# A minibinder against the transcriptional regulator DegU

The starting design is a helical minibinder of 65 residues that lays its third helix against DegU, a transcriptional regulatory protein from an unclassified Bacteroidota organism.

Target sequence, possibly a single domain: MAIRIALADDHQLVRKGIRLLLESIEGFKVVAEAANGKELIEEIANINRLPDIALIDVNMPVMDGHETVSVLREKYPELRLIALSVNNDLHVIREMVRLGANAYLFKDSSPAVFRTVLQEVLDKGCYYDKQVIESLLIPENMINGHPTRNGYRNLIRSLSSRELEFIKFCCSELTYKEIADKMNISQRTVDGYRESVFDKLEVKSRTGLVLFAFNAGIYLPEN

Starting design: SLEAFLKALRGMDGESAYDAAEAYLEALRRELRERGVEDPEDDPEFRRELARIRDVVWEVIMASQ

A model of the two together, with the target as the first chain:
Amino acid sequence: MAIRIALADDHQLVRKGIRLLLESIEGFKVVAEAANGKELIEEIANINRLPDIALIDVNMPVMDGHETVSVLREKYPELRLIALSVNNDLHVIREMVRLGANAYLFKDSSPAVFRTVLQEVLDKGCYYDKQVIESLLIPENMINGHPTRNGYRNLIRSLSSRELEFIKFCCSELTYKEIADKMNISQRTVDGYRESVFDKLEVKSRTGLVLFAFNAGIYLPEN
Amino acid sequence: SLEAFLKALRGMDGESAYDAAEAYLEALRRELRERGVEDPEDDPEFRRELARIRDVVWEVIMASQ
Repeated sequence: MAIRIALADDHQLVRKGIRLLLESIEGFKVVAEAANGKELIEEIANINRLPDIALIDVNMPVMDGHETVSVLREKYPELRLIALSVNNDLHVIREMVRLGANAYLFKDSSPAVFRTVLQEVLDKGCYYDKQVIESLLIPENMINGHPTRNGYRNLIRSLSSRELEFIKFCCSELTYKEIADKMNISQRTVDGYRESVFDKLEVKSRTGLVLFAFNAGIYLPEN
Repeated sequence: SLEAFLKALRGMDGESAYDAAEAYLEALRRELRERGVEDPEDDPEFRRELARIRDVVWEVIMASQ
């Protein structure tokens, strides 16, 4: 069964190139295409089956990528959202992740990189480069290794021990199915932890959760 | 031949390369249908040429950005 892709980018030639790239990869199909965010949202609402992934350019007329990610995340919590950019602006990356993007991808990436990011987002609901995510840390919520009292402390205190364990597994390479196995719980129970944790921490994607965990000092080094 | 076409694509701007590639692929689809292929998109010959054309068009478009 083909992986269903929605694509929005205001640069017609780049959009055409991305479409050709995506359709040349076996198992992928572009099912919606738009020149701006408003058109993309309308296209997604009009197709009879939700796409698996939406690729969203950051800079678009009428409705830009920021608003588009925000609207789609609210309307379709399970839709995977990938921000596309020609620009390595860390502020843009942080904001797109905060709004609910599952990943960030440069438009000039090779076809191999596109496939890798798409596959990772499908398998885990996230993709991030560790150097990039570490550069997104917000130092003002840390005072010499001590989180501020009103920063992350109250949010962390609202977490159960099992929710904290879930968060730590989300910072690994495991899929949600593998996390369920590691915690000896059902997939339905993992879905419950995900929903509860996302709500409590006000994060909107697994990538956003990983960023939160880094900022809050919950992150464990991979060993 | 495909090799001559790929060489020609590399000499075009991105818009021209994309348009030429689409025309070539559409002609290949038509030819495959005339030979009795029910779904050209799944045909091994089509997939091979698409992949090679994609790589060159991508290279040309990205170089012009």

The binder's Trp58 lies among the target's Gly17, Ile18, Leu21, Lys107 and Phe114 and hydrogen-bonds to the backbone of Ser109. Nearby, binder residues Val57 and Ile61 cover the target's Leu20 and Leu13. From helix 2, Glu15 and Tyr18 reach the target's Lys16.

All structures and changes in binding here come from computation, not measurement. Each trial makes one replacement in the parent, the best design so far, and is judged against it.

## Trial 1: L50S

The binder's Leu50, in helix 3, rests on the target's Ser24. Replacing it with serine is predicted to be neutral. Ser50 makes no lasting contact and neighboring interactions rearrange, suggesting that the leucine is dispensable.

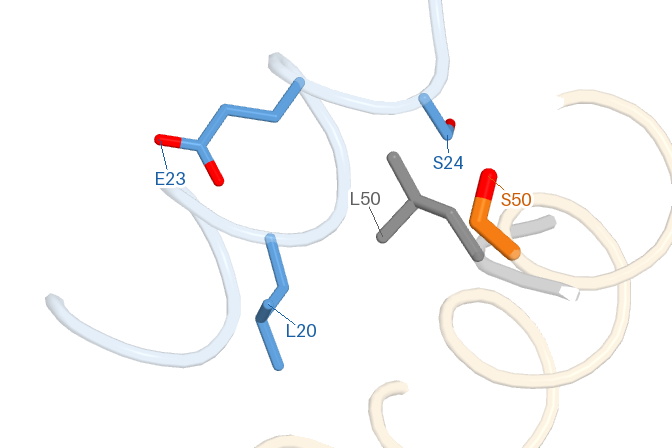
L50S near target Leu20, Glu23 and Ser24, with the old side chain gray, the new one orange and target residues blue. Dashes in these pictures mark polar contacts in a single prediction; a bond that most other predictions lack is treated as absent in the text.

## Trial 2: M62Q

Met62, late in the binder's helix 3, leans on Asp108 in a target loop. Glutamine here is predicted to be highly beneficial. It keeps that contact and hydrogen-bonds to the backbone of the target's Lys107. An amide probably suits the loop's exposed polar groups better than methionine does. M62Q joins the parent.

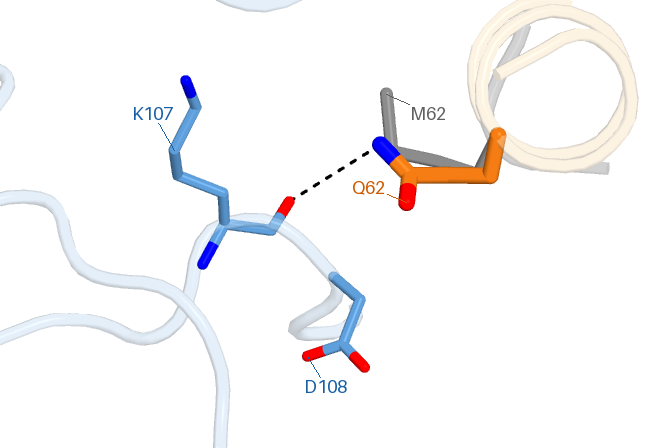
M62Q beside target Lys107 and Asp108.

## Trial 3: R54Q

The binder's Arg54 touches the target's Leu21, Ser24 and Pro111, hydrogen-bonds to Ser24, and lies near the similarly charged Arg115. Glutamine is predicted to bind about equally well. It meets Leu20, Leu21 and Ser24, and relief from repulsion may offset the lost hydrogen bond.

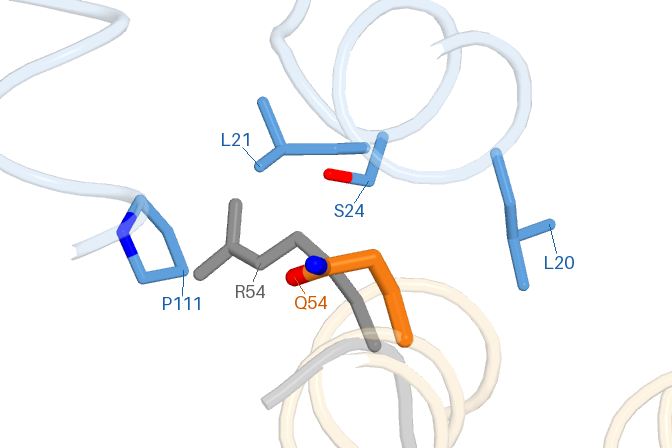
R54Q among target Leu20, Leu21, Ser24 and Pro111.

## Trial 4: Q62H

The parent's Gln62 contacts the target's Asp108 and bonds to the Lys107 backbone. The histidine variant is a far poorer predicted binder. It cannot be placed reliably on the target, so its contacts are unknown. Perhaps the rigid ring cannot reproduce the amide's bonding geometry.

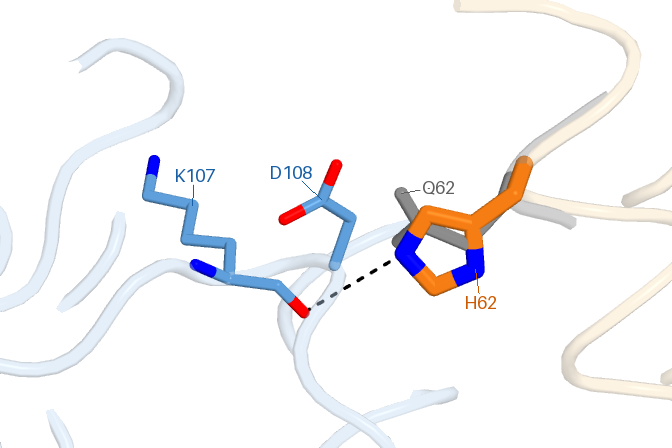
Q62H with target Lys107 and Asp108.

## Trial 5: R54A

Arg54 still spans the target's Leu21, Ser24 and Pro111, close to Arg115. With alanine instead, the design is predicted to bind better. Ala54 nestles against Leu20 and Leu21, while the binder's Asp55 gains contact with Pro111 and a salt bridge to Arg115. Since glutamine also removed the charge without benefit, small size probably matters. R54A is carried forward.

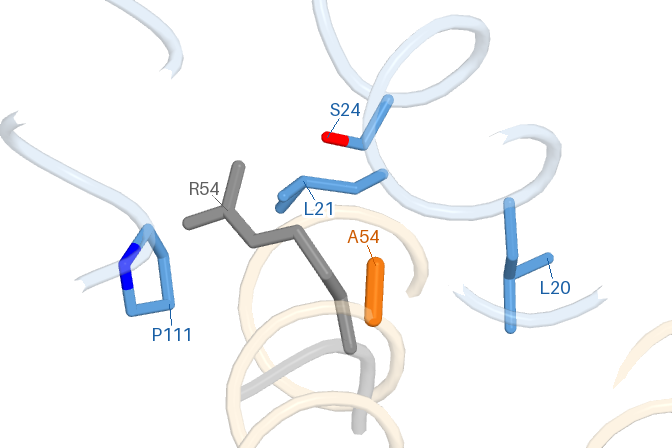
R54A among target Leu20, Leu21, Ser24 and Pro111.

## Trial 6: E22Q

In the parent, Glu22 of helix 2 forms a salt bridge with the target's Arg19. Changing it to glutamine is predicted to be harmless, though no help. Gln22 loses the bridge and only grazes Leu20, so this charge pair seems to contribute little.

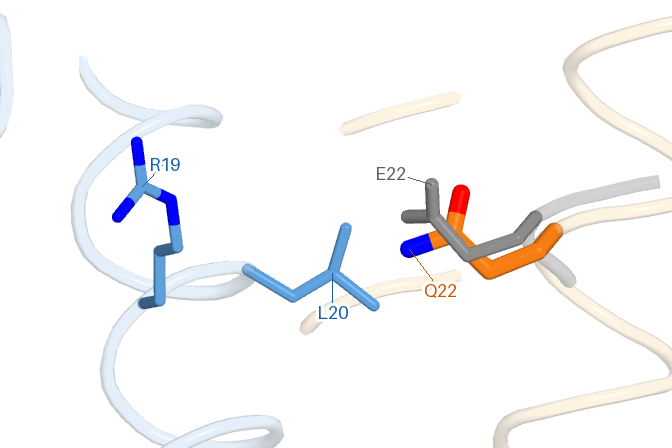
E22Q near target Arg19 and Leu20.

## Trial 7: G14F

The binder's Gly14, in helix 2, just brushes the target's Leu13. Phenylalanine is predicted to be severely deleterious. The ring does meet Leu13, but the binder's Ala54 loses Leu21, Ile61 loses Val14, and Gln62 loses a backbone bond it now makes to Ser109. The added bulk probably pushes helix 3 out of position.

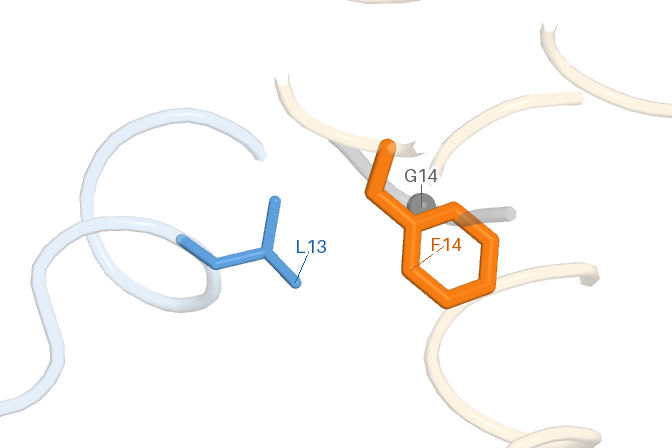
G14F against target Leu13.

## Trial 8: L25Y

Leu25, also in helix 2, has only a glancing contact with the target's Leu20. The tyrosine variant is predicted to bind worse, even though Tyr25 lies more fully against Leu20. The contacts do not explain the loss.

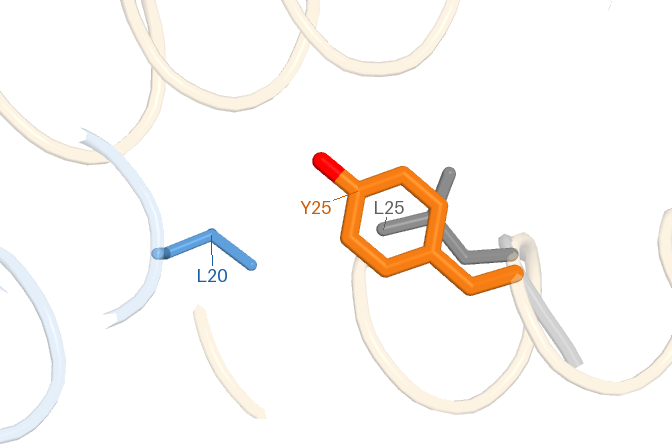
L25Y beside target Leu20.

## Trial 9: D55I

The binder's Asp55 rests on the target's Pro111 and pairs with Arg115. Isoleucine is predicted to be harmful. It retains Pro111 but cannot form the salt bridge, and the binder's Trp58 loses Pro111, Phe114 and its bond to Ser109. Aspartate may therefore help keep the tryptophan seated.

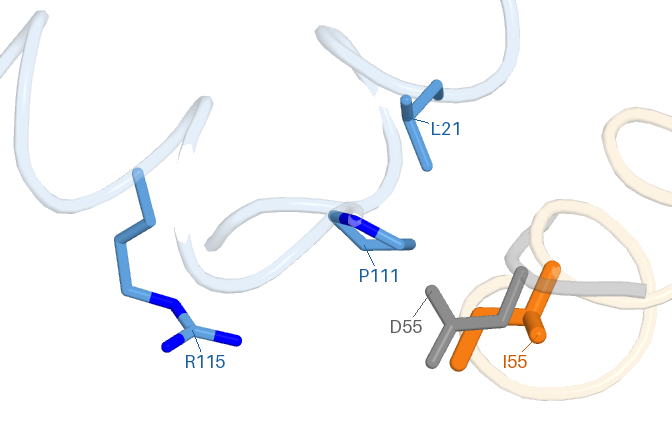
D55I near target Leu21, Pro111 and Arg115.

## Trial 10: I61A

Ile61 of the binder covers the target's Leu13 and Val14. Trimming it to alanine gives a much poorer predicted binder. Ala61 reaches only Leu13, while Ala54 loses Leu21 and Gln62 its bond to Ser109. A methyl group is probably too small for this hydrophobic patch.

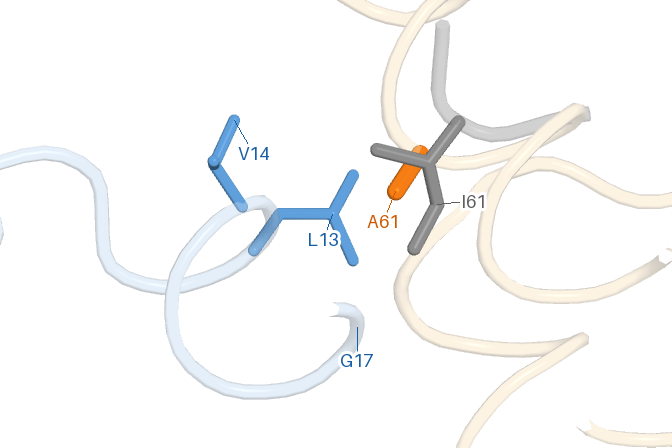
I61A facing target Leu13, Val14 and Gly17.

## Trial 11: I61V

The same isoleucine, lying over the target's Leu13 and Val14, now becomes valine. This replacement is predicted to be neutral. Val61 keeps both partners, and the binder's Gln65 picks up His11. A branched hydrophobic side chain appears sufficient, even one carbon smaller.

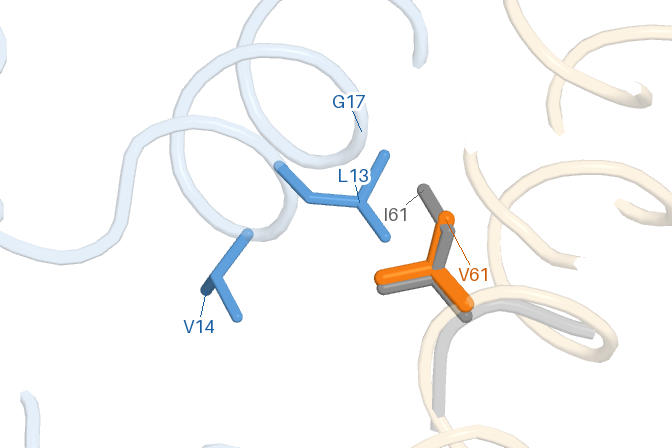
I61V facing target Leu13, Val14 and Gly17.

## Trial 12: Y18F

The parent's Tyr18 lies along the target's Lys16 and Leu20 and hydrogen-bonds to Arg19. Phenylalanine is predicted to be deleterious. It preserves the packing but lacks the hydrogen bond, which suggests that the hydroxyl is useful.

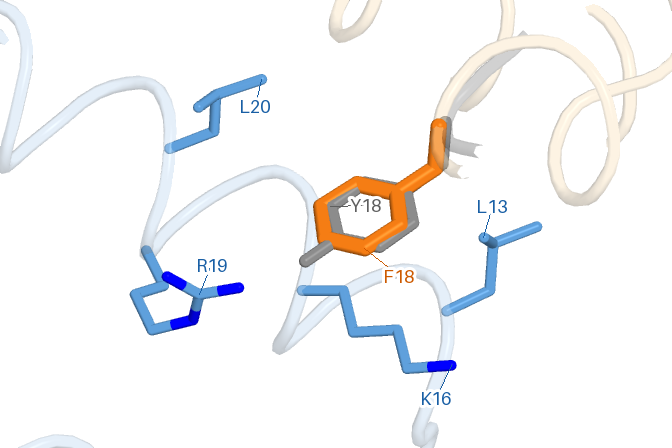
Y18F with target Leu13, Lys16, Arg19 and Leu20.

## Trial 13: Y18K

Lysine next replaces Tyr18, the partner of the target's Lys16, Arg19 and Leu20. This variant is predicted to bind worse. Lys18 meets Leu13 and Lys16 but gives up Leu20 and Arg19. The missing hydrogen bond may again be responsible, and a positive charge is probably unwelcome beside Lys16 and Arg19.

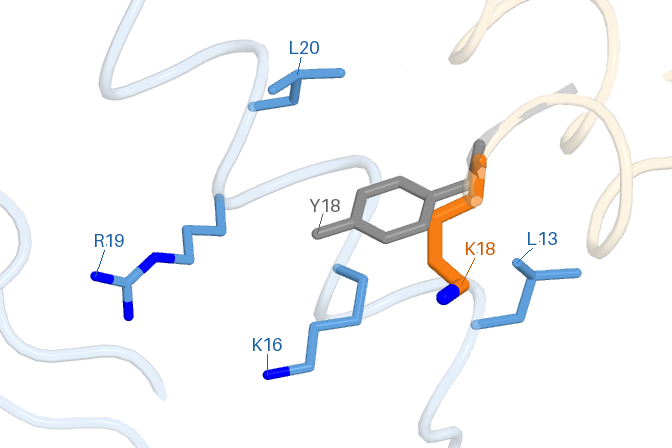
Y18K with target Leu13, Lys16, Arg19 and Leu20.

## Trial 14: E59N

Glu59, in the binder's helix 3, skims the target's Pro111. Asparagine leaves predicted binding essentially unchanged. Its contact is just as faint, as fits a position at the rim of the interface.

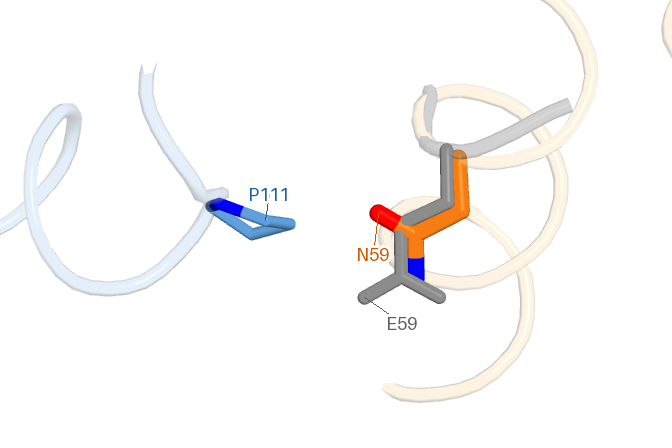
E59N near target Pro111.

## Trial 15: E15N

The binder's Glu15, initially paired with the target's Lys16, only lightly touches Lys16 and Leu13 in this parent. Asparagine is predicted to be neutral. It settles against Leu13, and the negative charge appears unnecessary.

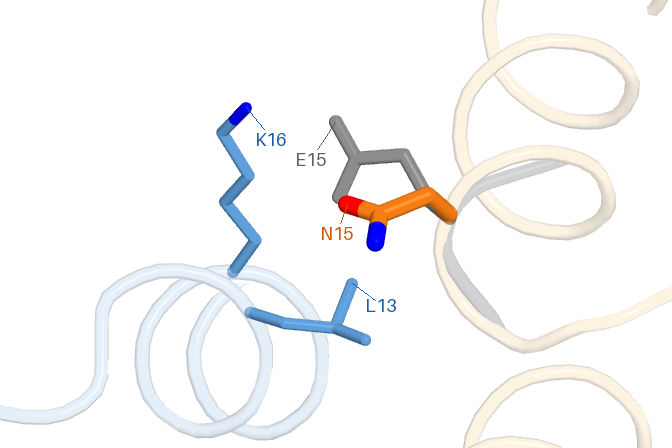
E15N near target Leu13 and Lys16.

## Trial 16: A54M

The binder's Ala54 sits against the target's Leu20 and Leu21. Methionine is predicted to be very harmful. It reaches Ser24 and Pro111 as well, but the binder's Asp55 loses Pro111 and Arg115, and Trp58 loses Val14. The long side chain seems to crowd its neighbors out, consistent with alanine's advantage over arginine.

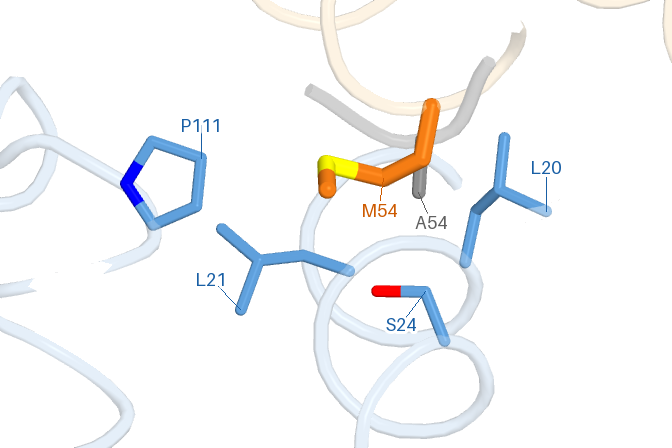
A54M among target Leu20, Leu21, Ser24 and Pro111.

## Trial 17: A51P

Ala51, in helix 3, makes marginal contact with the target's Ser24 and Arg115. Proline gives a better predicted binder. Pro51 presses on Ser24, and the binder's Arg47 trades a backbone bond to Ile25 for contact with Glu26. Proline usually disrupts helices, but here its ring may improve the fit or favorably bend the backbone. A51P enters the parent.

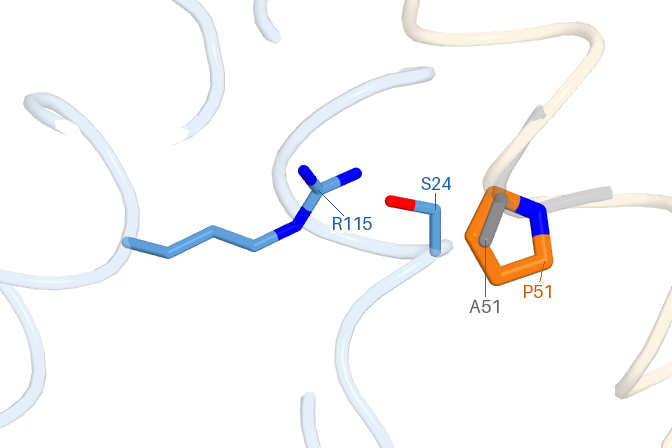
A51P near target Ser24 and Arg115.

## Trial 18: Q62N

The parent's Gln62 touches the target's Asp108 and hydrogen-bonds to the backbone of Lys107, Asp108 and Ser109. Asparagine is predicted to bind about as well. The shorter side chain keeps only the Asp108 contact and backbone bond, so an amide that reaches this loop may be enough. The parent retains glutamine.

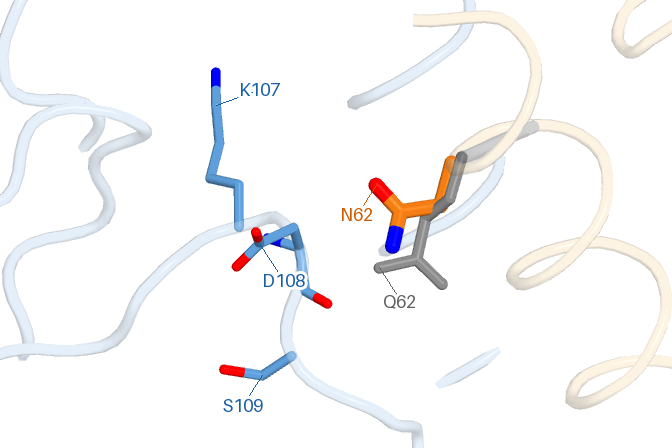
Q62N beside target Lys107, Asp108 and Ser109.

## The resulting design

The best design carries A51P+R54A+M62Q. It is predicted to bind far better than the starting design, and its interface is modelled with confidence.

Final sequence: SLEAFLKALRGMDGESAYDAAEAYLEALRRELRERGVEDPEDDPEFRRELPRIADVVWEVIQASQ

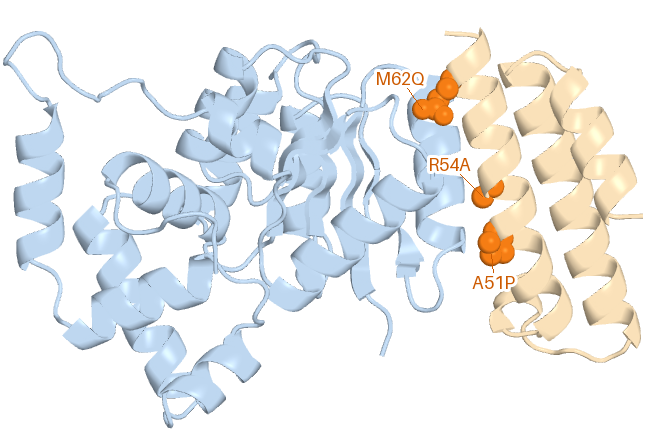
The final complex, with the target pale blue, the binder pale orange and side chains that differ from the start as orange spheres.

## What this target wants from a binder

The predictions favor a helix laid along the target's hydrophobic surface from Leu13 to Leu21. The binder's Trp58 is central, reaching Val14, Gly17, Ile18, Leu21, Pro111 and Phe114, although neither it nor Val57 was varied. Binder position 61 needs a branched hydrophobic residue, isoleucine or valine, and position 54 does best with a small alanine. Proline at 51 is favored against the target's Ser24.

Around this core, the favored polar groups are an amide at binder position 62 for the target's Lys107–Ser109 loop, aspartate at 55 for Arg115, and tyrosine at 18 for Arg19. Positions 15, 22, 50 and 59 each tolerate the replacement tried.

The predictions argue against bulky residues at binder positions 14, 25 and 54, alanine at 61, histidine at 62, isoleucine at 55, and phenylalanine or lysine at 18. Above all, avoid gaining a local contact at the cost of how helix 3 sits on the target.